# A Two-Helix Minibinder for an Actinomycete DUF4267 Protein

Let's begin with the surface the binder covers. Our target, a DUF4267 domain-containing protein from Actinomycetes, presents a mostly helical face, where leucines, alanines and aromatic rings lie beside an arginine and several aspartates. Loops complete the site.

Target sequence: MATAPASNRPVSVYLLAGIRLVNGAAGLLAPDLLIRRFDPDRDPPSPAAIYAFRLFGIRTILLGLDLLTHSGERLRDDLRDGILIHGSDTATAATLGMHGHVPPRTAVMTTLISAVNTALSVSATASLANSSEDERT

Our 64-residue starting binder: GKKQKLYLIVYLVLEAATDAKVKKNPWIIRLTIEVTEKIIEEIDDPEAIEILEEIIEALEEELQ

Computed backbone of the complex, before any changes:
């Protein structure tokens, strides 16, 4: 490794990337584990559920890798996008849970995870915005 | 129940589609469309299929 660009990233970026990579890998490589954790009936996973969790896994891995490989304006864009993405996920999961459309365990877990990710995205965006302002002023 | 599991599937597809639209990456958008089409082949709930088809249409508009 010829460079050490990671030393300038806020802790919240590393935490968000770590959460994305762990959750993404679980969805892609172990969808059965995630399905069983969210399914109180413990039915065998359907093909549709497996496809959906693997899609979630792939996109989540890519989002996590973006945070670790992008820098400067691209990283700031990624984090701003994360506020929209995770904020939307939080609102949707909470709404589905409140209306009973998803199992209670699913609603709690997804809402908490996405809320944490939203907070980290906001924190990281603020940290990078302050750093950019300091450099200019 | 079975209906709740279908909503989880639709929620996950919606998350992926939202991400794809926000990132505006044509490769991810196409991947999301292809996987969603495979999901539609595996379910038989007309309401869920209609929602997933609307997601595909929105993603196809983003590609244009």
């Amino acid at each position: 490794m010829a460079t050490a660009p990671a030393s300038n990233r806020p802790v919240s970026v590393y935490l968000l990337a770590g959460i994305r990579l762990v959750n993404g890998a679980a969805g892609l490589l172990a969808p059965d584990l995630l399905i069983r954790r969210f399914d109180p009936d413990r039915d065998p996973p359907s093909p549709a559920a497996i496809y959906a969790f693997r899609l979630f896994g792939i996109r989540t891995i890519l989002l996590g890798l973006d945070l670790l490989t992008h820098s400067g304006e691209r990283l700031r864009d990624d984090l701003r996008d994360g506020i929209l993405i995770h904020g939307s996920d939080t609102a949707t999961a909470a709404t589905l849970g409140m209306h009973g459309h998803v199992p209670p365990r699913t609603a709690v877990m997804t809402t908490l995870i996405s809320a944490v990710n939203t907070a980290l995205s906001v924190s990281a965006t603020a940290s990078l915005a302050n750093s950019s302002e300091d450099e200019r002023t | 129940g079975k209906k709740q599991k279908l909503y989880l599937i639709v929620y996950l597809v919606l998350e992926a589609a939202t991400d794809a639209k926000v990132k505006k990456n044509p490769w991810i958008i196409r991947l999301t469309i292809e996987v969603t089409e495979k999901i539609i082949e595996e379910i038989d709930d007309p309401e869920a299929i209609e929602i997933l088809e609307e997601i595909i249409e929105a993603l196809e508009e983003e590609l244009q």

Every structure and binding outcome here is computed rather than measured. Each variant makes one or more swaps in the template, meaning the best design so far.

## The charged region under helix 1

We start with K23H, on the binder's first helix, and predicted binding is sharply reduced. The lysine lies against target L63 and forms salt bridges with D66, D78 and D81. With histidine, the binder cannot be placed reliably. A shorter, mostly neutral side chain probably cannot satisfy that acidic cluster.

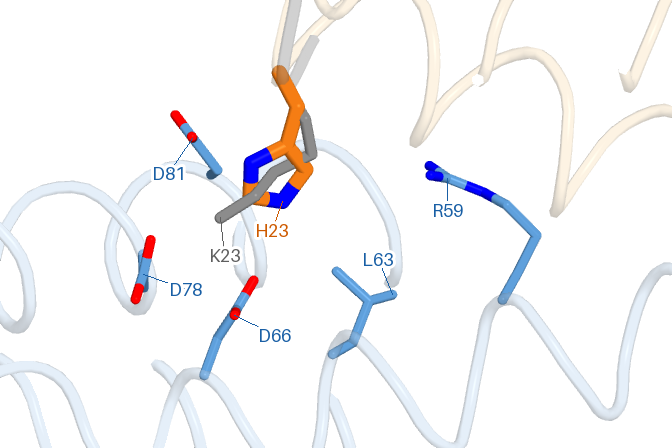
K23H, with the old side chain in gray, the new one in orange, and target R59, L63, D66, D78 and D81 in blue. Dashes in these pictures mark polar contacts in a single prediction; some don't hold up in repeat predictions, and the text doesn't count them.

E15P, on the same helix, underperforms badly in silico. The glutamate pairs with target R59, though it also sits near the like charge of D89. The proline variant has no dependable binding mode, plausibly because proline lacks the backbone NH that a helix needs.

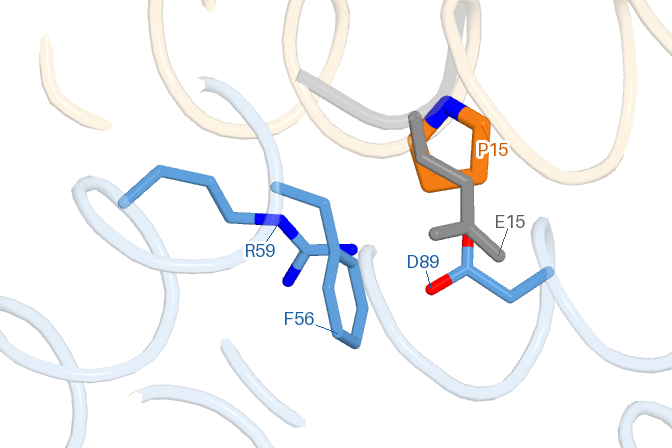
E15P, overlaid on the template's pose, with target F56, R59 and D89.

Next comes L8F+E15Q, which is expected to enhance affinity. Where leucine touches target F53, phenylalanine also reaches F38, V102 and T106. Glutamine gives up the salt bridge to target R59 but hydrogen-bonds to D89, and binder Y11 picks up target T110. Fuller packing and less repulsion could each contribute, and we cannot separate them. Both swaps enter the template.

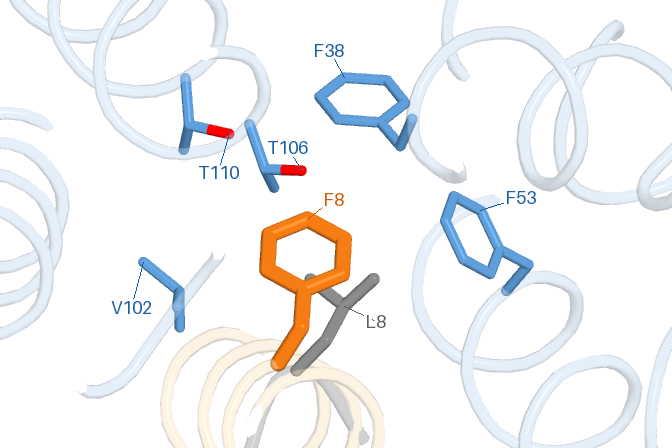
L8F among target F38, F53, V102, T106 and T110.

For A16R, the predicted effect is strongly negative. The alanine rests on target L55, and with arginine no credible complex emerges. There is probably too little room, and nearby target R59 may repel the added charge.

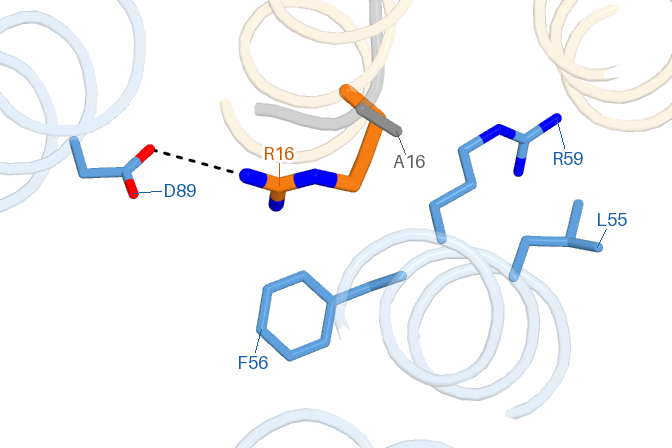
A16R beside target L55, F56, R59 and D89.

## The ends of helix 2

On the second helix, E42L leaves predicted binding essentially unchanged. Either side chain lies against target P47, A48 and Y51, so the charge seems to matter little. The template keeps its glutamate.

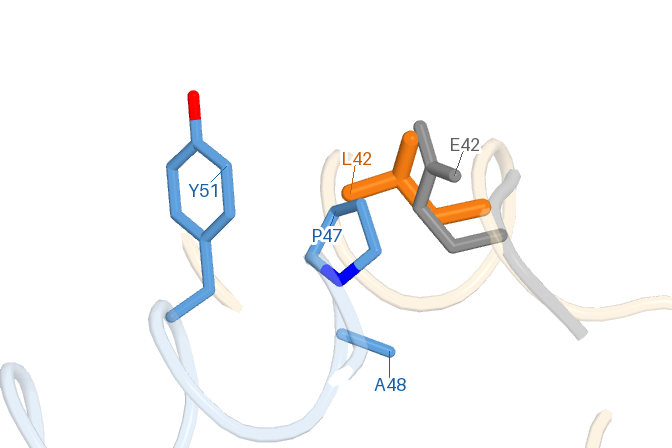
E42L with target P47, A48 and Y51.

At the other end, I28L outperforms the template in silico. This position shifts its contact from target L62 to R59, while binder W27 comes to rest on target I58 and L62. Moving the side chain's branch point may let this end of the helix settle more closely. We carry L28 forward.

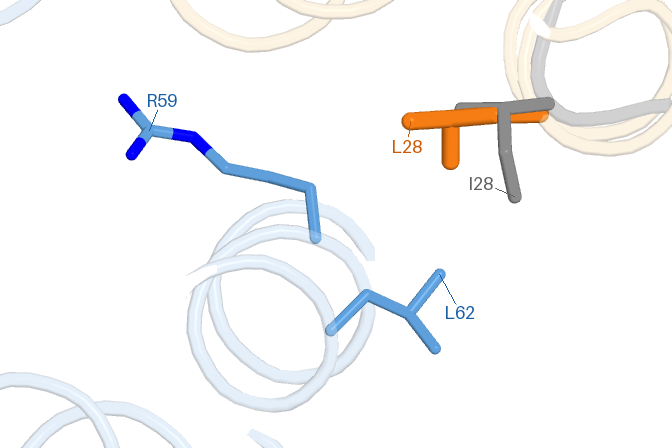
I28L next to target R59 and L62.

## The ends of helix 1

K23N is expected to reduce affinity. Asparagine only grazes target L63 and D81, the salt bridges disappear, and binder W27 loses target L62. As with histidine, the likely explanation is that the aspartates prefer a long, positively charged partner.

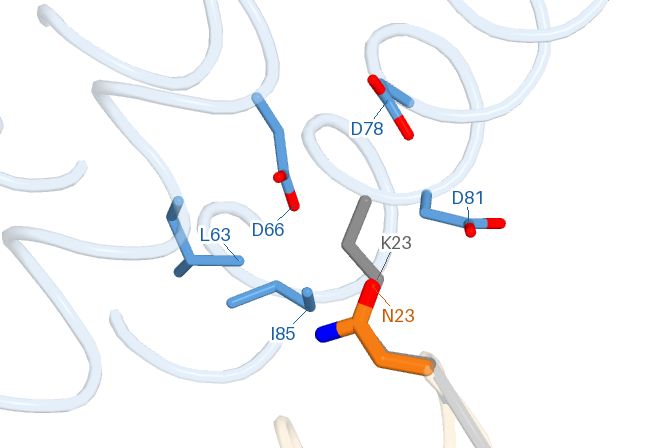
K23N with target L63, D66, D78, D81 and I85.

Near the binder's N-terminus, Q4I has a large negative predicted effect. Isoleucine still touches the target loop at H101, V102 and P103, but cannot make glutamine's hydrogen bonds to the backbone of G100 and V102. Farther away, binder I9 loses target A52, and binder E42 loses target Y51. A branched, nonpolar residue may sit awkwardly against this loop and shift the binder.

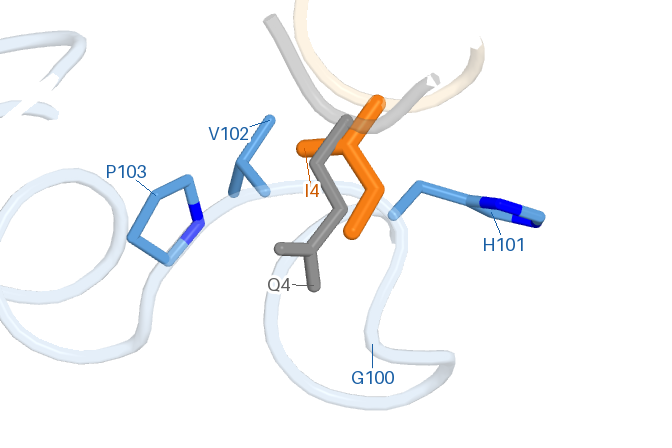
Q4I against target G100, H101, V102 and P103.

## The central helical face

With Q15E+I39K, predicted binding is greatly reduced. In the template, binder Q15 hydrogen-bonds to target D89, and binder I39 nestles against target A48, Y51 and A52. The variant's placement is uncertain. It returns an acid to the vicinity of D89 and puts a charge on a nonpolar patch, and either or both could be responsible.

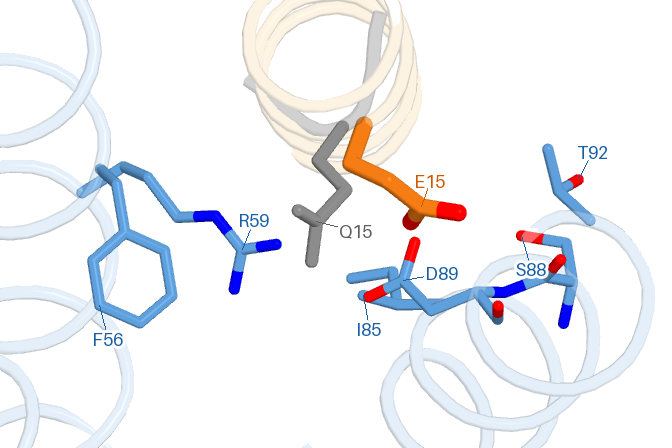
Q15E, overlaid on the template's pose, with target F56, R59, I85, S88, D89 and T92.

L28K underperforms by a wide margin in silico. The leucine leans on target R59, and the lysine variant yields no trustworthy arrangement to inspect. We can suspect that a positive charge is a poor substitute for hydrophobic packing beside an arginine.

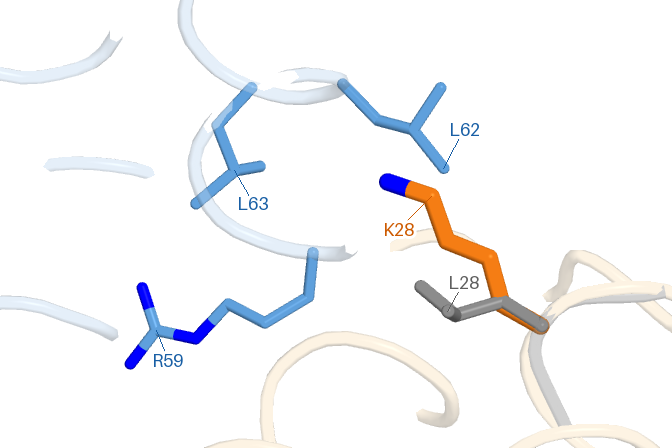
L28K, superimposed on the template's pose, with target R59, L62 and L63.

Now take A16G, whose predicted effect is negative. Glycine loses target L55 and only brushes R59, while binder I9, L12 and E42 lose target A52, F56 and Y51, respectively. Together with the arginine result, this suggests that alanine is small enough to fit while still providing packing and helix stability.

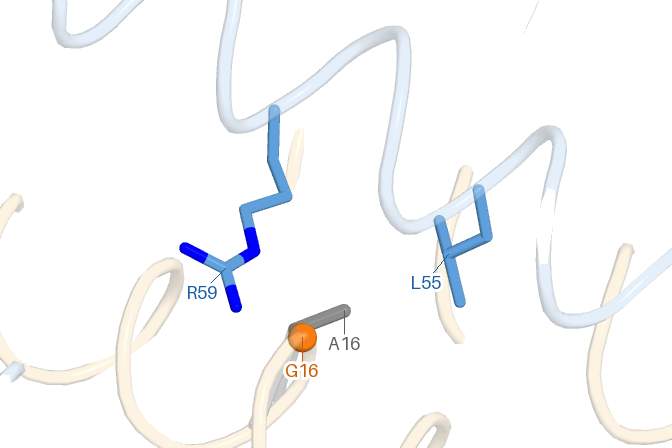
A16G near target L55 and R59.

One turn along, D19T is expected to enhance affinity substantially. Both residues touch target R59, L63 and I85, and threonine actually gives up a salt bridge to R59. Meanwhile, binder Y11 gains packing against target D89, and binder L28 against target L62. Perhaps burying an acid beside leucine and isoleucine costs more than the salt bridge repays. T19 joins the template.

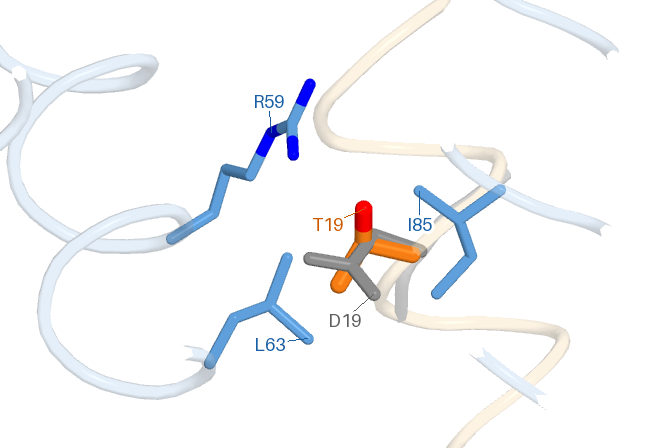
D19T among target R59, L63 and I85.

Q15N+E42L underperforms this template in silico. Binder Q15 now hydrogen-bonds to target R59, whereas the shorter asparagine touches only D89. Binder L42 keeps the glutamate's partners, although binder I39 loses target A48. Since E42L alone makes little difference on an earlier template, lost reach at position 15 is the likelier cause.

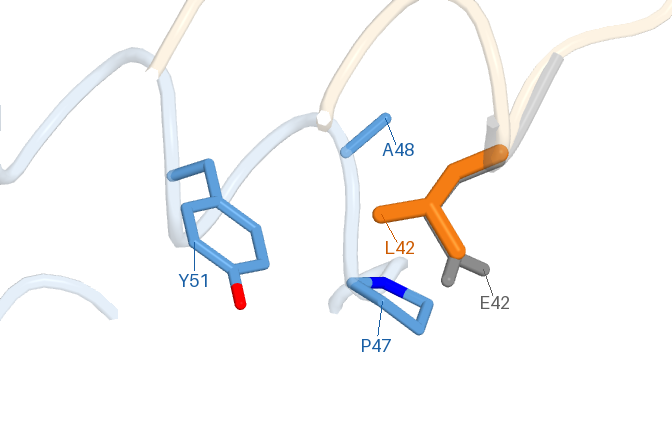
The E42L swap of Q15N+E42L, with target P47, A48 and Y51.

## The helix 2 flank and the target loop

V35Y has a roughly neutral predicted effect. Tyrosine meets the same target residues as valine, Y51 and L55, so the larger ring apparently fits without finding new partners. We keep valine.

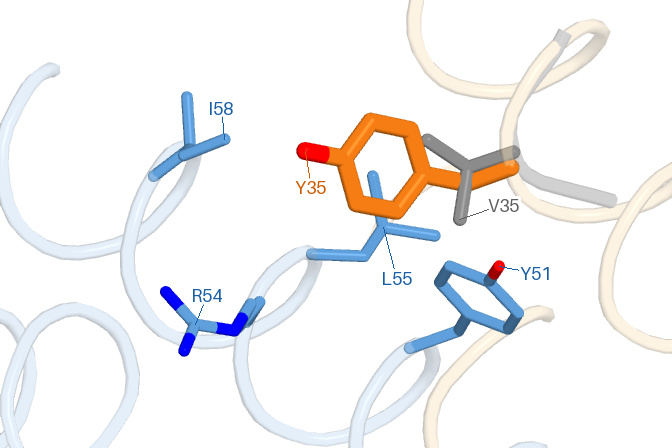
V35Y alongside target Y51, R54, L55 and I58.

With Q4K, predicted binding is about the same. Lysine stays against target H101, V102 and P103 without the hydrogen bond to G100. So lost hydrogen bonding alone is unlikely to explain the isoleucine result, and a flexible, polar side chain may be what counts. Glutamine stays in the template.

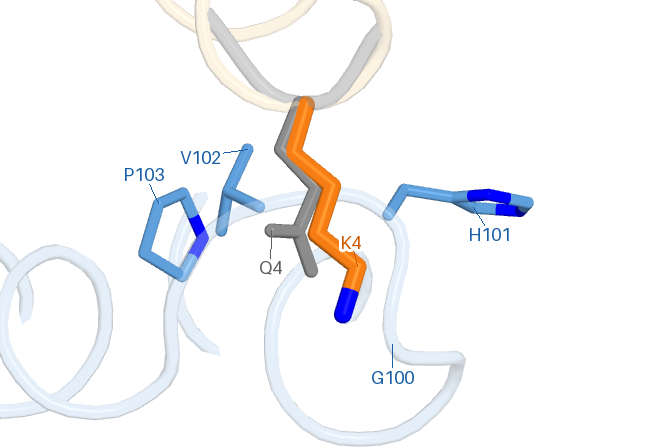
Q4K beside target G100, H101, V102 and P103.

L28K, this time on the template containing T19, is expected to reduce affinity severely. Leucine touches target R59 and L62, while lysine retains only L62. Binder Q15 also loses its hydrogen bond to target R59, and binder K23 and W27 lose target L63 and I58, respectively. That fits the idea of a positive charge disturbing the arginine's surroundings.

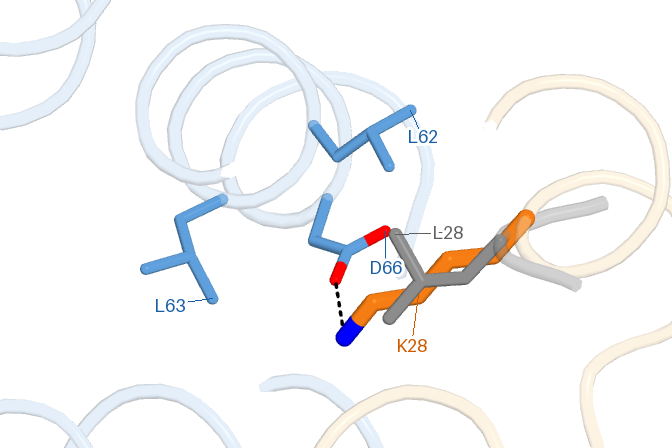
L28K, with the template overlaid on the variant's pose, near target L62, L63 and D66.

## The interface as a whole

The best design carries L8F+E15Q+D19T+I28L, and it far outperforms the starting binder in silico, with a confidently predicted interface.

Its sequence: GKKQKLYFIVYLVLQAATTAKVKKNPWLIRLTIEVTEKIIEEIDDPEAIEILEEIIEALEEELQ

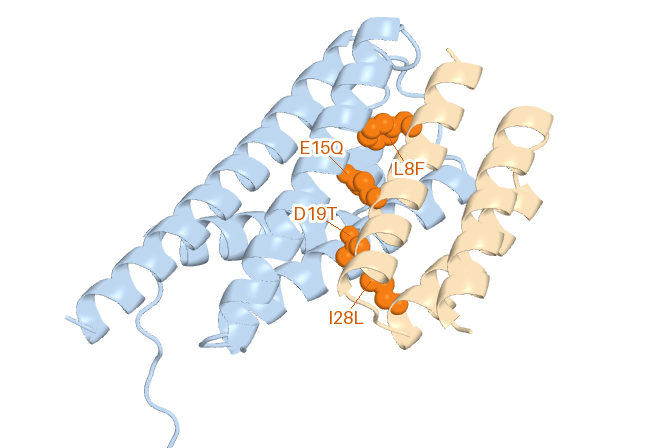
The final complex, with the target in pale blue, the binder in pale orange, and side chains that differ from the start as orange spheres.

So what does this target want? Along binder helix 1, the predictions favor a long, positive side chain at 23 facing the target's aspartates, and a small alanine at 16. Around target R59 they favor neutral residues: threonine at binder position 19, leucine at 28 and probably glutamine at 15. Phenylalanine at 8 fills a largely hydrophobic pocket, though its predicted benefit appears only together with Q15. Binder I9, Y11, L12, W27 and I39 supply further packing, but none is tested alone.

There is some latitude elsewhere on the binder: glutamine or lysine at 4, valine or tyrosine at 35, and glutamate or leucine at 42. The predictions argue against isoleucine at 4, proline at 15, arginine or glycine at 16, a shorter neutral residue at 23, and lysine at 28. And they caution us against automatically facing an arginine with an acid, since beside this one, neutral packing gives better predicted binding.